# Editing an antibody Fv against YffB

The target is protein YffB from Alphaproteobacteria, possibly a single domain of it: MVTLYGIKNCDTMKKAWSWLDAHEISYTFHDYRVSGIDKPKLEAWCRELGWEKVLNKGSTTFRELPEADRQGLDEKKAIALMLAQPTMIKRPVLDLGDRRILAFKPDVYAAAFSRAR

The starting Fv, numbered sequentially along its heavy (H:) and light (L:) chains: VH: EVQLVQSGAEVKKPGESLKISCKGSGYNFKLRSIGWVRQMPGKGLEWMGIIYRAQSVMRYSPSFQGQVTISADKSITTAYLQWSSLKASDTAMYYCARVKIIGGGLIIALWGQGTLVTVSS VL: DIVMTQTPLSSPVTLGQPASISCRSSQSLVEFFGINFLSWLQQRPGQPPRLLIYEASKRASGVPDRFSGSGAGTDFTLKISRVEAEDVGVYYCMQGENGMGTFGGGTKVEIK

Computed backbone of the complex, before any changes:
């Protein structure tokens, strides 16, 4: 099962949806703001991809944190921040079951589904 | 002008197998994702499921999961609906449908003419 | 799990008069950038269904402007401003969220 994670009202998310729709991919959408994310899943993502790539330091949510909360980052702290405020998680995340793809690039998505012959 | 052309009416006995087809036709046809809809005599419409051709993935409505098989040929022109063992309660009109996918949701844009399946002793 | 409930079940109408059909979903239908997955279908006697309205309010190609759709959330309406003889048939609402279709029970429009 393919799952697209993120938030609804984001232009990058619209690009990902539009690509998936145009290529008629069966997927479900998981909205971080509606459903959050479970801790074991986020931990697995961080092990697979690295917490530095999963945490969105460019998000308004992250930049508005107190300075003490933004310093001394490690995997445990990053996971705690993202569980508390899931809008700090990178978006989109495309979950293919066996692996995750961060961000949207058309050529990366195209390669992922052409291999699934 | 794309059309969906379904195989002809079937009269079968309980316990027999059946495979009906839905083929895209027209001068600019590309068969993508195809859904199936049941309409029992005198009743409303029921969504059965869909095949997403890009992934060769099927999604079934819960009441039809395990009851039928949706498939498509690899040449991309024909979709199928199949029963391994028909029941009298399978007597119905079966429509195939071309869907549009928008935001991951389904809109049924084009309907086949229907295939009447009659299952009686 | 979404249930679509249509009212009325039957709508006998005098030619040239309006008809109004209601569809209520058991859950609020989700919108993506203003996209609503609520459709209206028409099935004339002896024919396959055809698409009338998609995204709650957009008319499909070739559908006369006497047909209009409205609504959001849980409550949706199909209106026929002046019923014609060719409008006889059964009308269905349908939701298509998350790749799963669900139809309303249908509303029969007939000339009295």
């Amino acid at each position: 099962m393919v799952t697209l994670y993120g938030i609804k009202n984001c232009d990058t998310m619209k690009k990902a949806w539009s690509w998936l729709d145009a290529h008629e991919i069966s997927y479900t959408f998981h909205d971080y703001r509606v459903s959050g994310i479970d801790k074991p899943k986020l931990e697995a993502w961080c092990r697979e991809l690295g917490w530095e790539k999963v945490l969105n330091k460019g998000s308004t949510t992250f930049r508005e944190l107190p300075e003490a909360d933004r310093q001394g980052l490690d995997e445990k702290k990053a996971i705690a921040l993202m569980l508390a405020q899931p809008t700090m998680i990178k978006r989109p995340v495309l979950d293919l079951g066996d692996r995750r793809i961060l961000a949207f690039k058309p050529d990366v998505y195209a390669a992922a589904f052409s291999r699934a012959r | 002008e794309v059309q969906l052309v379904q195989s002809g009416a079937e009269v079968k006995k309980p316990g027999e197998s059946l495979k009906i087809s839905c083929k895209g036709s027209g001068y600019n046809f590309k068969l993508r994702s195809i859904g199936w809809v049941r309409q029992m005599p005198g009743k409303g419409l029921e969504w059965m499921g869909i095949i997403y051709r890009a992934q060769s993935v099927m999604r079934y409505s819960p009441s039809f999961q395990g009851q039928v098989t949706i498939s498509a040929d690899k040449s991309i022109t024909t979709a199928y609906l199949q029963w391994s063992s028909l029941k009298a309660s399978d007597t119905a009109m079966y429509y195939c449908a071309r869907v549009k996918i928008i935001g991951g949701g389904l809109i049924i844009a084009l309907w086949g003419q229907g295939t009447l399946v009659t299952v009686s002793s | 799990d979404i249930v679509m409930t249509q009212t009325p079940l039957s709508s006998p109408v005098t030619l040239g008069q309006p008809a109004s059909i209601s569809c209520r979903s058991s859950q609020s239908l989700v919108e993506f950038f203003g996209i609503n997955f609520l459709s209206w279908l028409q099935q004339r006697p002896g024919q396959p269904p055809r698409l009338l309205i998609y995204e709650a309010s957009k008319r499909a190609s070739g559908v006369p402007d006497r047909f209009s759709g409205s609504g959001a959330g849980t409550d949706f309406t199909l209106k026929i401003s002046r019923v014609e003889a060719e409008d006889v048939g059964v009308y269905y609402c349908m939701q298509g969220e998350n790749g799963m279709g669900t139809f309303g029970g249908g509303t029969k429009v007939e000339i009295k």

Every structure and binding effect described here is a model's prediction, not an experimental finding.

1. Q: What does H:Y52F, which removes a hydroxyl from CDR-H2, do?
A: Predicted binding is about the same, so the starting design remains the baseline. Neither version settles into a reliable position on the target, which leaves no contacts to compare and says little about what this position needs.

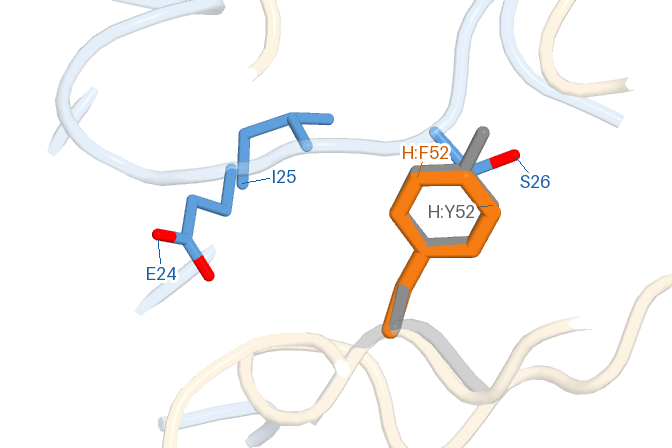
H:Y52F near target Glu24, Ile25 and Ser26, with the old side chain gray, the new one orange and the target's residues blue. Here and below, any dashes link polar atoms that lie close in one sampled model; only those that persist from model to model count as bonds in the text.

2. Q: What happens when H:G103Y adds an aromatic side chain to CDR-H3?
A: The variant is a far better predicted binder and becomes the baseline. Where the glycine version has no dependable placement, H:Tyr103 rests against target Trp17 and makes a backbone hydrogen bond to target Asp21. Tryptophan offers a broad surface for another ring, and this pairing plausibly anchors the loop. Replacing glycine may also make the backbone less floppy.

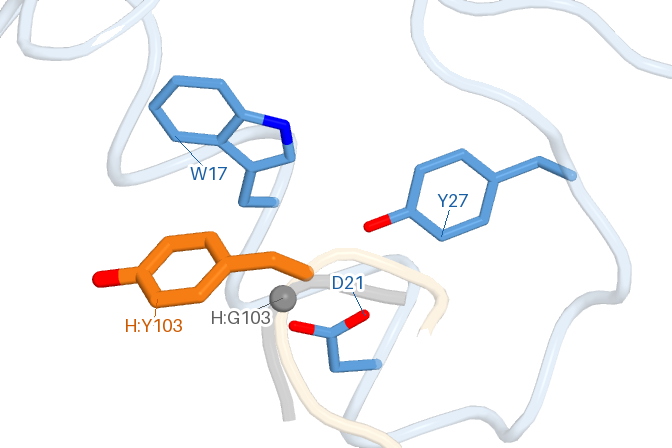
H:G103Y with target Trp17, Asp21 and Tyr27.

3. Q: How does a positive charge at the same position, H:Y103R, fare?
A: It gives a far poorer predicted binder. The tyrosine's contacts with target Trp17 and Asp21 give way to an uncertain placement of the whole Fv. Arginine could in principle pair with the aspartate, but its flexible chain seems a weak substitute for a ring against the tryptophan.

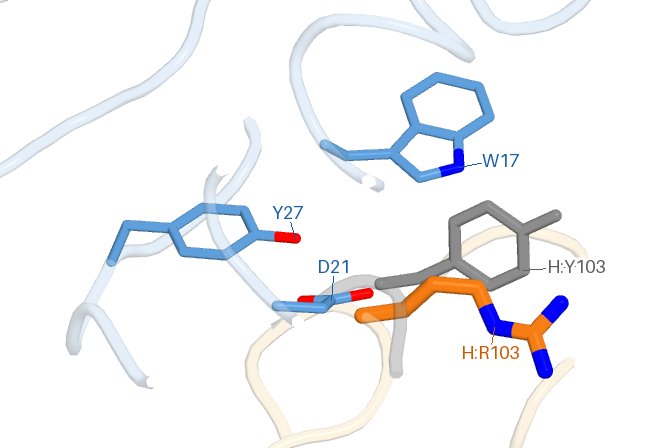
H:Y103R with target Trp17, Asp21 and Tyr27.

4. Q: What about H:I102P, one residue earlier in CDR-H3?
A: This is a poorer predicted binder. Isoleucine and proline alike only graze target Asp21, so the changes lie elsewhere. H:Ile101 loses its packing on target Asp21 and L:Asn98 leaves target Thr28, while L:Phe33 gains contact with target Cys10. Proline restricts the backbone and may bend the loop enough to displace its neighbour.

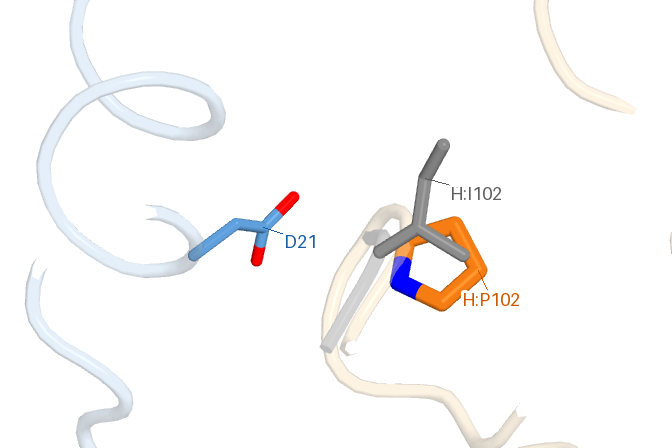
H:I102P beside target Asp21.

5. Q: What does a different ring in CDR-H3, through H:Y103H, do?
A: The result is a far poorer predicted binder than the baseline. No trustworthy arrangement replaces the one in which H:Tyr103 lies on target Trp17. Histidine is aromatic but smaller and more polar, which suggests that being a ring is not enough here.

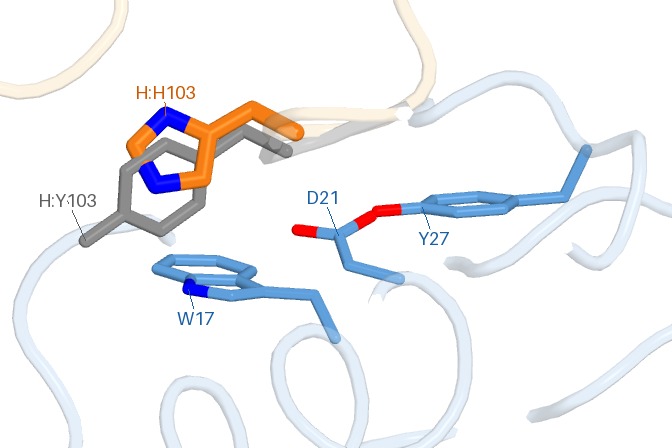
H:Y103H with target Trp17, Asp21 and Tyr27.

6. Q: And an amide at that position, H:Y103N?
A: This too is a far poorer predicted binder, so H:Tyr103 stays. The Fv again lacks a well-defined position. Asparagine can form hydrogen bonds but offers little surface to target Trp17. Taken with glycine, arginine and histidine, it points to tyrosine's broad ring as the likely useful feature.

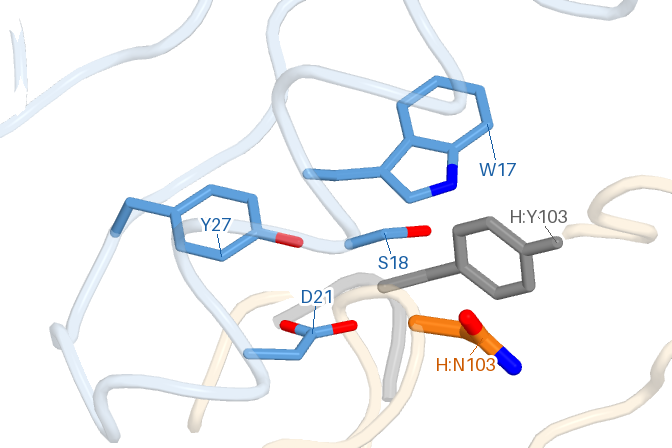
H:Y103N with target Trp17, Ser18, Asp21 and Tyr27.

7. Q: How does CDR-H1 respond to H:S33E?
A: The edit makes a far poorer predicted binder. In the baseline, H:Ser33 holds target Glu24 through backbone and side-chain hydrogen bonds, whereas the variant cannot be placed with confidence. A longer, negatively charged side chain would probably both crowd and repel the target's glutamate.

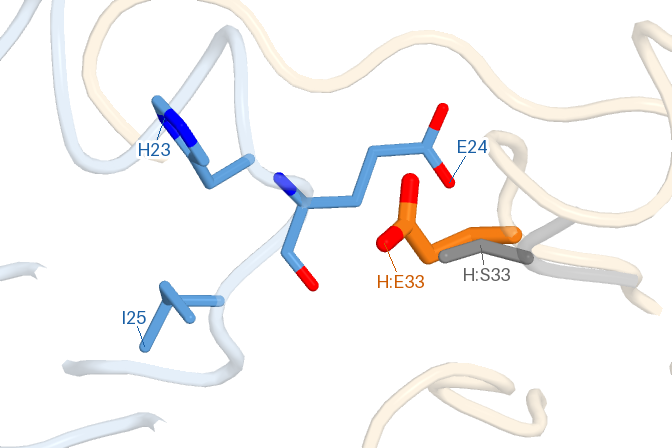
H:S33E, with the variant laid onto the baseline's pose, near target His23, Glu24 and Ile25.

8. Q: Turning to CDR-L1, what is the effect of L:F32G?
A: A far poorer predicted binder results. L:Phe32 nestles against target Lys8, Trp17 and Phe29, while glycine only brushes target Lys8, Phe29 and Asp31. Its neighbour L:Phe33 also shifts, giving up target Asn9 and Lys14 for packing on Phe29 and a backbone hydrogen bond to Lys8. The missing ring appears both to cover an aromatic patch and to keep the loop in register.

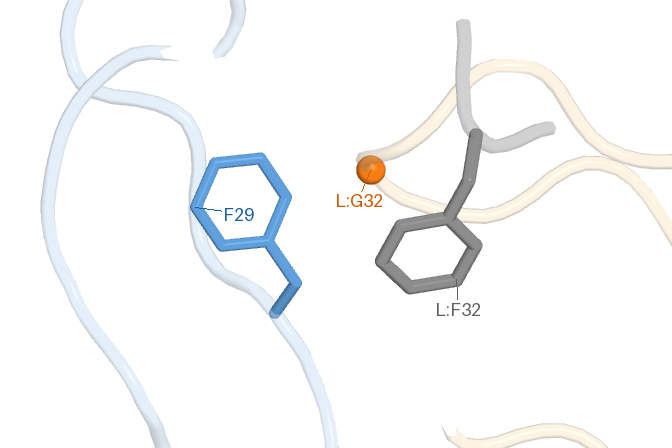
L:F32G near target Phe29, with the old binder laid onto the new pose.

9. Q: What does L:F33K do at the next position in CDR-L1?
A: With lysine, the design is a far poorer predicted binder. L:Phe33 lies against target Asn9, Lys14 and Trp17, with a backbone hydrogen bond to Asn9. Lysine makes only glancing contact with target Asn9 and Lys14, and L:Phe32 comes off target Phe29. The likely costs are lost aromatic packing and a positive charge beside the target's own lysine.

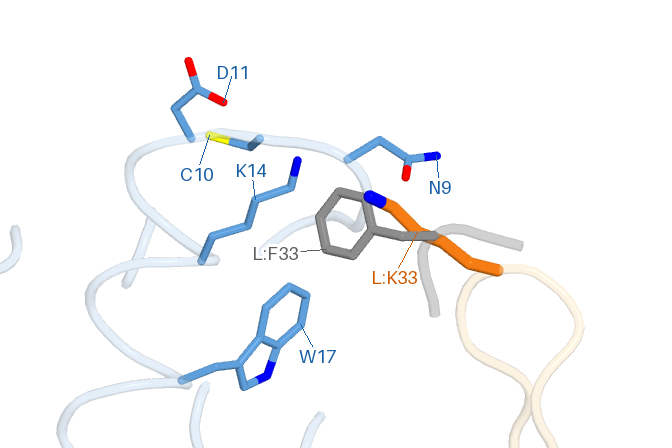
L:F33K with target Asn9, Cys10, Asp11, Lys14 and Trp17.

10. Q: What comes of H:Q55F, a polar-to-aromatic swap in CDR-H2?
A: The variant is a poorer predicted binder. H:Gln55 sits against target Ile25 and Ser26 and hydrogen bonds to the Ser26 backbone. Phenylalanine cannot make that bond and instead meets target Phe113, Ala116 and Arg117. H:Ala54 and H:Val57 pick up target Ile25 and Ser26 respectively, but H:Arg98 loses its salt bridge to target Glu24. The new packing apparently does not repay the lost polar interactions.

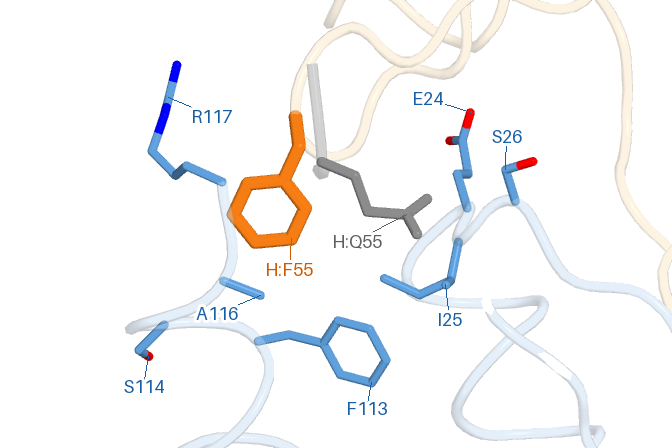
H:Q55F with target Glu24, Ile25, Ser26, Phe113, Ala116 and Arg117.

11. Q: How does phenylalanine do further along CDR-H2, as H:V57F?
A: It yields a comparable predicted binder, and the baseline is kept. Valine scarcely reaches target Ser26, whereas phenylalanine packs against it. A small polar serine probably offers a large hydrophobic ring little to gain.

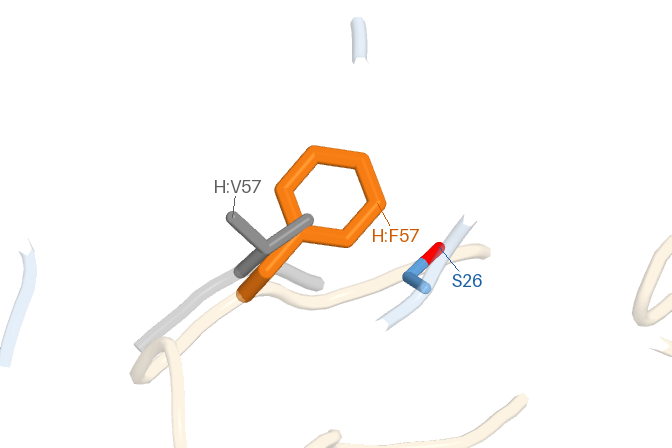
H:V57F beside target Ser26.

12. Q: What happens when H:Y52G puts glycine into CDR-H2?
A: The design becomes a far poorer predicted binder. In the baseline, H:Tyr52 leans on target Ile25 and Ser26, and without that side chain the Fv has no settled position. The ring may support this edge of the interface, and glycine may loosen the loop as well.

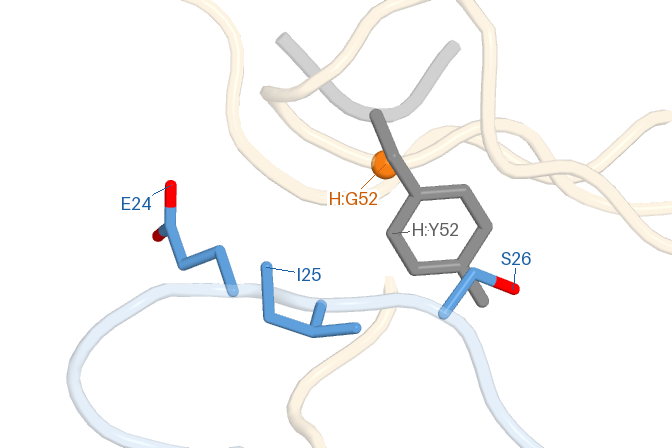
H:Y52G with target Glu24, Ile25 and Ser26.

13. Q: What does a positive charge in CDR-H1, H:S33R, bring?
A: This variant is a far poorer predicted binder. The serine's hydrogen bonds to target Glu24 are not replaced by any reliable binding arrangement, even though arginine complements glutamate in charge. Since long side chains of either sign fare badly here, size and hydrogen-bond geometry probably matter more than charge.

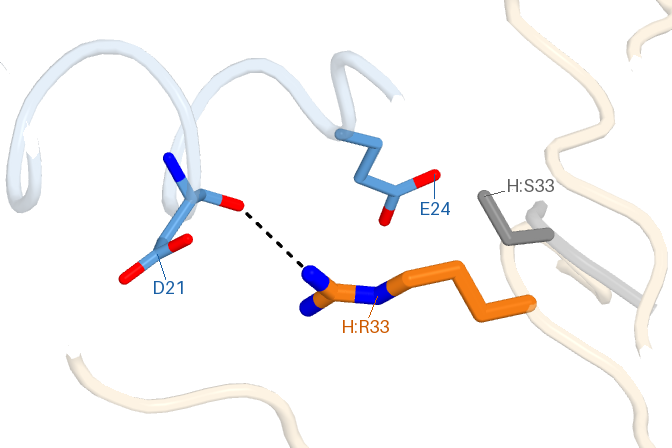
H:S33R with target Asp21 and Glu24.

14. Q: And arginine in CDR-H3, as H:G105R?
A: It is a better predicted binder, and the baseline now carries H:G103Y + H:G105R. Neither glycine nor arginine keeps a lasting contact with the target. Elsewhere, H:Leu31 gains packing on target Arg117, and L:Glu31 gains packing and a salt bridge with target Lys8, while L:Asn98 leaves target Thr28. An indirect effect on loop shape is possible, but the contacts do not show how it arises.

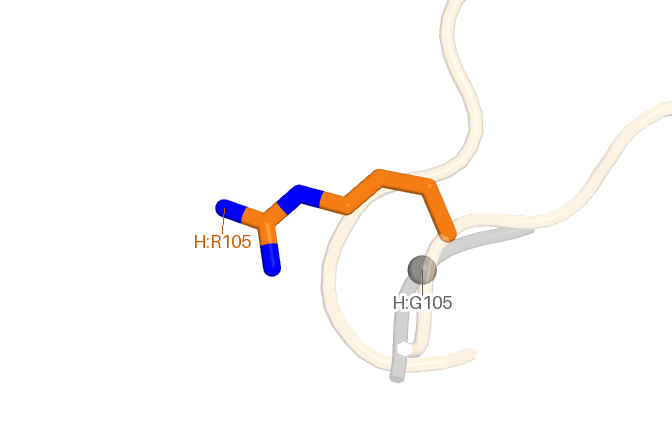
H:G105R, with no target residue close enough to be drawn.

15. Q: How does L:F32G behave on this new baseline?
A: Once again it is a far poorer predicted binder. The ring's packing on target Lys8, Trp17 and Phe29 is reduced to a faint touch of glycine on target Asn9. Packing also disappears between L:Glu31 and target Lys8, H:Tyr52 and target Ile25, and H:Leu31 and target Arg117. Losses reaching into the heavy chain suggest that L:Phe32 helps orient the whole Fv.

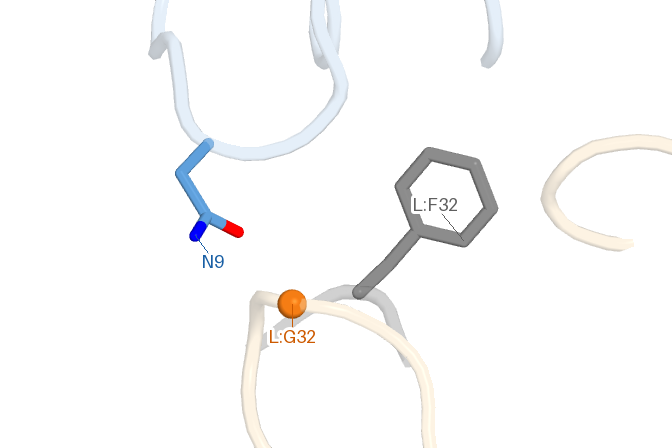
L:F32G near target Asn9, with the old binder laid onto the new pose.

16. Q: What does H:Y52L, an aromatic-to-aliphatic swap in CDR-H2, do?
A: Leucine makes for a far poorer predicted binder. It keeps the tyrosine's contact with target Ser26 but not with Ile25. H:Ser33 loses a hydrogen bond to target Glu24, and L:Glu31 loses its packing and salt bridge with target Lys8, although L:Asn98 gains a hydrogen bond to target Thr28. As with glycine, the inference is that this position needs the reach and flat shape of a ring.

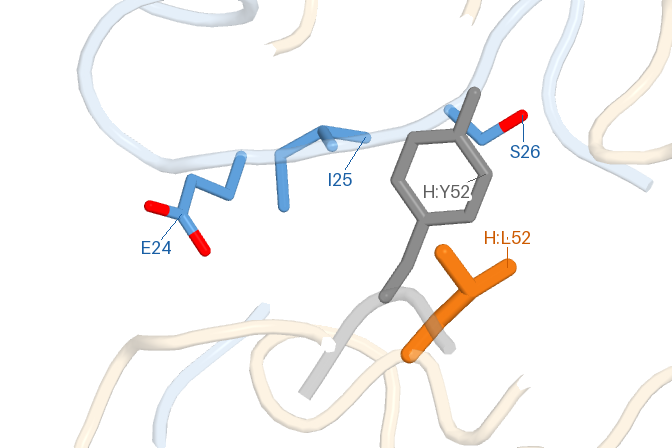
H:Y52L with target Glu24, Ile25 and Ser26.

17. Q: What is the effect of H:I101V, which shortens a CDR-H3 side chain by one carbon?
A: The variant is a poorer predicted binder and is not carried forward. Valine still rests on target Asp21 and Glu24, as isoleucine does. However, H:Leu31 parts from target Arg117, and L:Glu31 loses its packing and salt bridge with target Lys8. The local contacts do not explain the outcome, though a small change in bulk could tilt the Fv enough to open the edges of the interface.

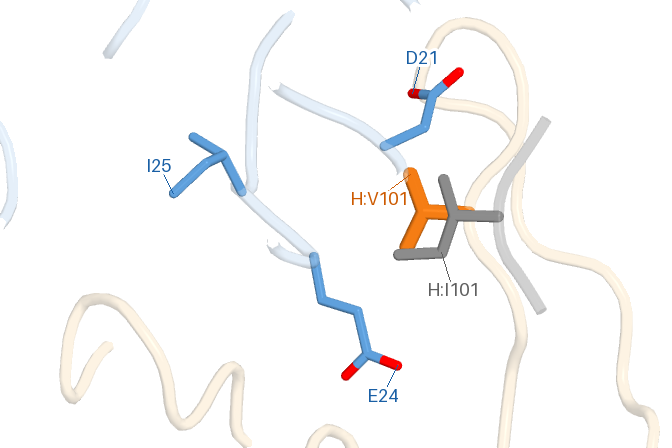
H:I101V with target Asp21, Glu24 and Ile25.

The best design overall is H:G103Y + H:G105R, a far better predicted binder than the start, with an interface modelled at moderate confidence.

Its sequence is: VH: EVQLVQSGAEVKKPGESLKISCKGSGYNFKLRSIGWVRQMPGKGLEWMGIIYRAQSVMRYSPSFQGQVTISADKSITTAYLQWSSLKASDTAMYYCARVKIIYGRLIIALWGQGTLVTVSS VL: DIVMTQTPLSSPVTLGQPASISCRSSQSLVEFFGINFLSWLQQRPGQPPRLLIYEASKRASGVPDRFSGSGAGTDFTLKISRVEAEDVGVYYCMQGENGMGTFGGGTKVEIK

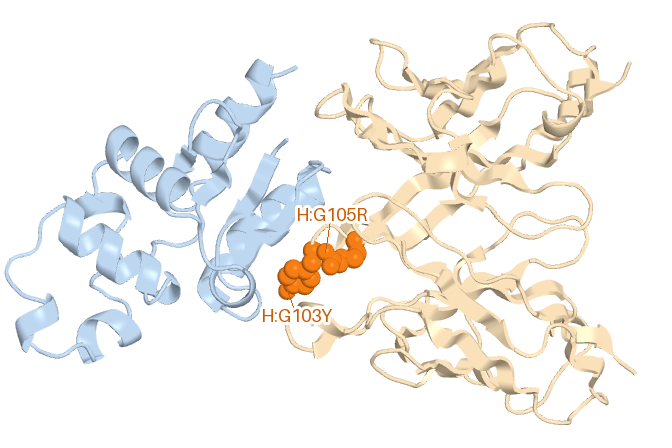
The whole final complex, with the target pale blue, the binder pale orange and the side chains from H:G103Y + H:G105R as orange spheres.

Against YffB, the predictions favor large aromatic side chains around target Trp17. H:Tyr103, L:Phe32 and L:Phe33 all meet this residue, with L:Phe32 extending to target Lys8 and Phe29, and L:Phe33 to target Asn9, Cys10 and Lys14. Backbone hydrogen bonds tie H:Tyr103 to target Asp21, and H:Gly104 to target Asp21 and Tyr27.

Around target Glu24, they favor a close polar fit: small H:Ser33 for hydrogen bonds, with H:Arg32 and H:Arg98 supplying salt bridges, although neither arginine is tested by an edit. Beside them, H:Ile101 is preferred to the shorter valine. Target Ile25 and Ser26 are served by the ring of H:Tyr52 and the hydrogen-bonding amide of H:Gln55. H:Arg105 is favored over glycine, apparently indirectly, and comes with outer contacts from L:Glu31 to target Lys8 and from H:Leu31 to target Arg117.

The predictions argue against replacing the interface rings with smaller or charged residues, putting a long charged side chain in place of H:Ser33, or swapping H:Ile102 for proline. Nor do they reward aromatic bulk everywhere: phenylalanine makes little difference in place of H:Val57 and weakens predicted binding in place of H:Gln55. Rings are favored chiefly where the target offers a matching nonpolar surface, above all at Trp17.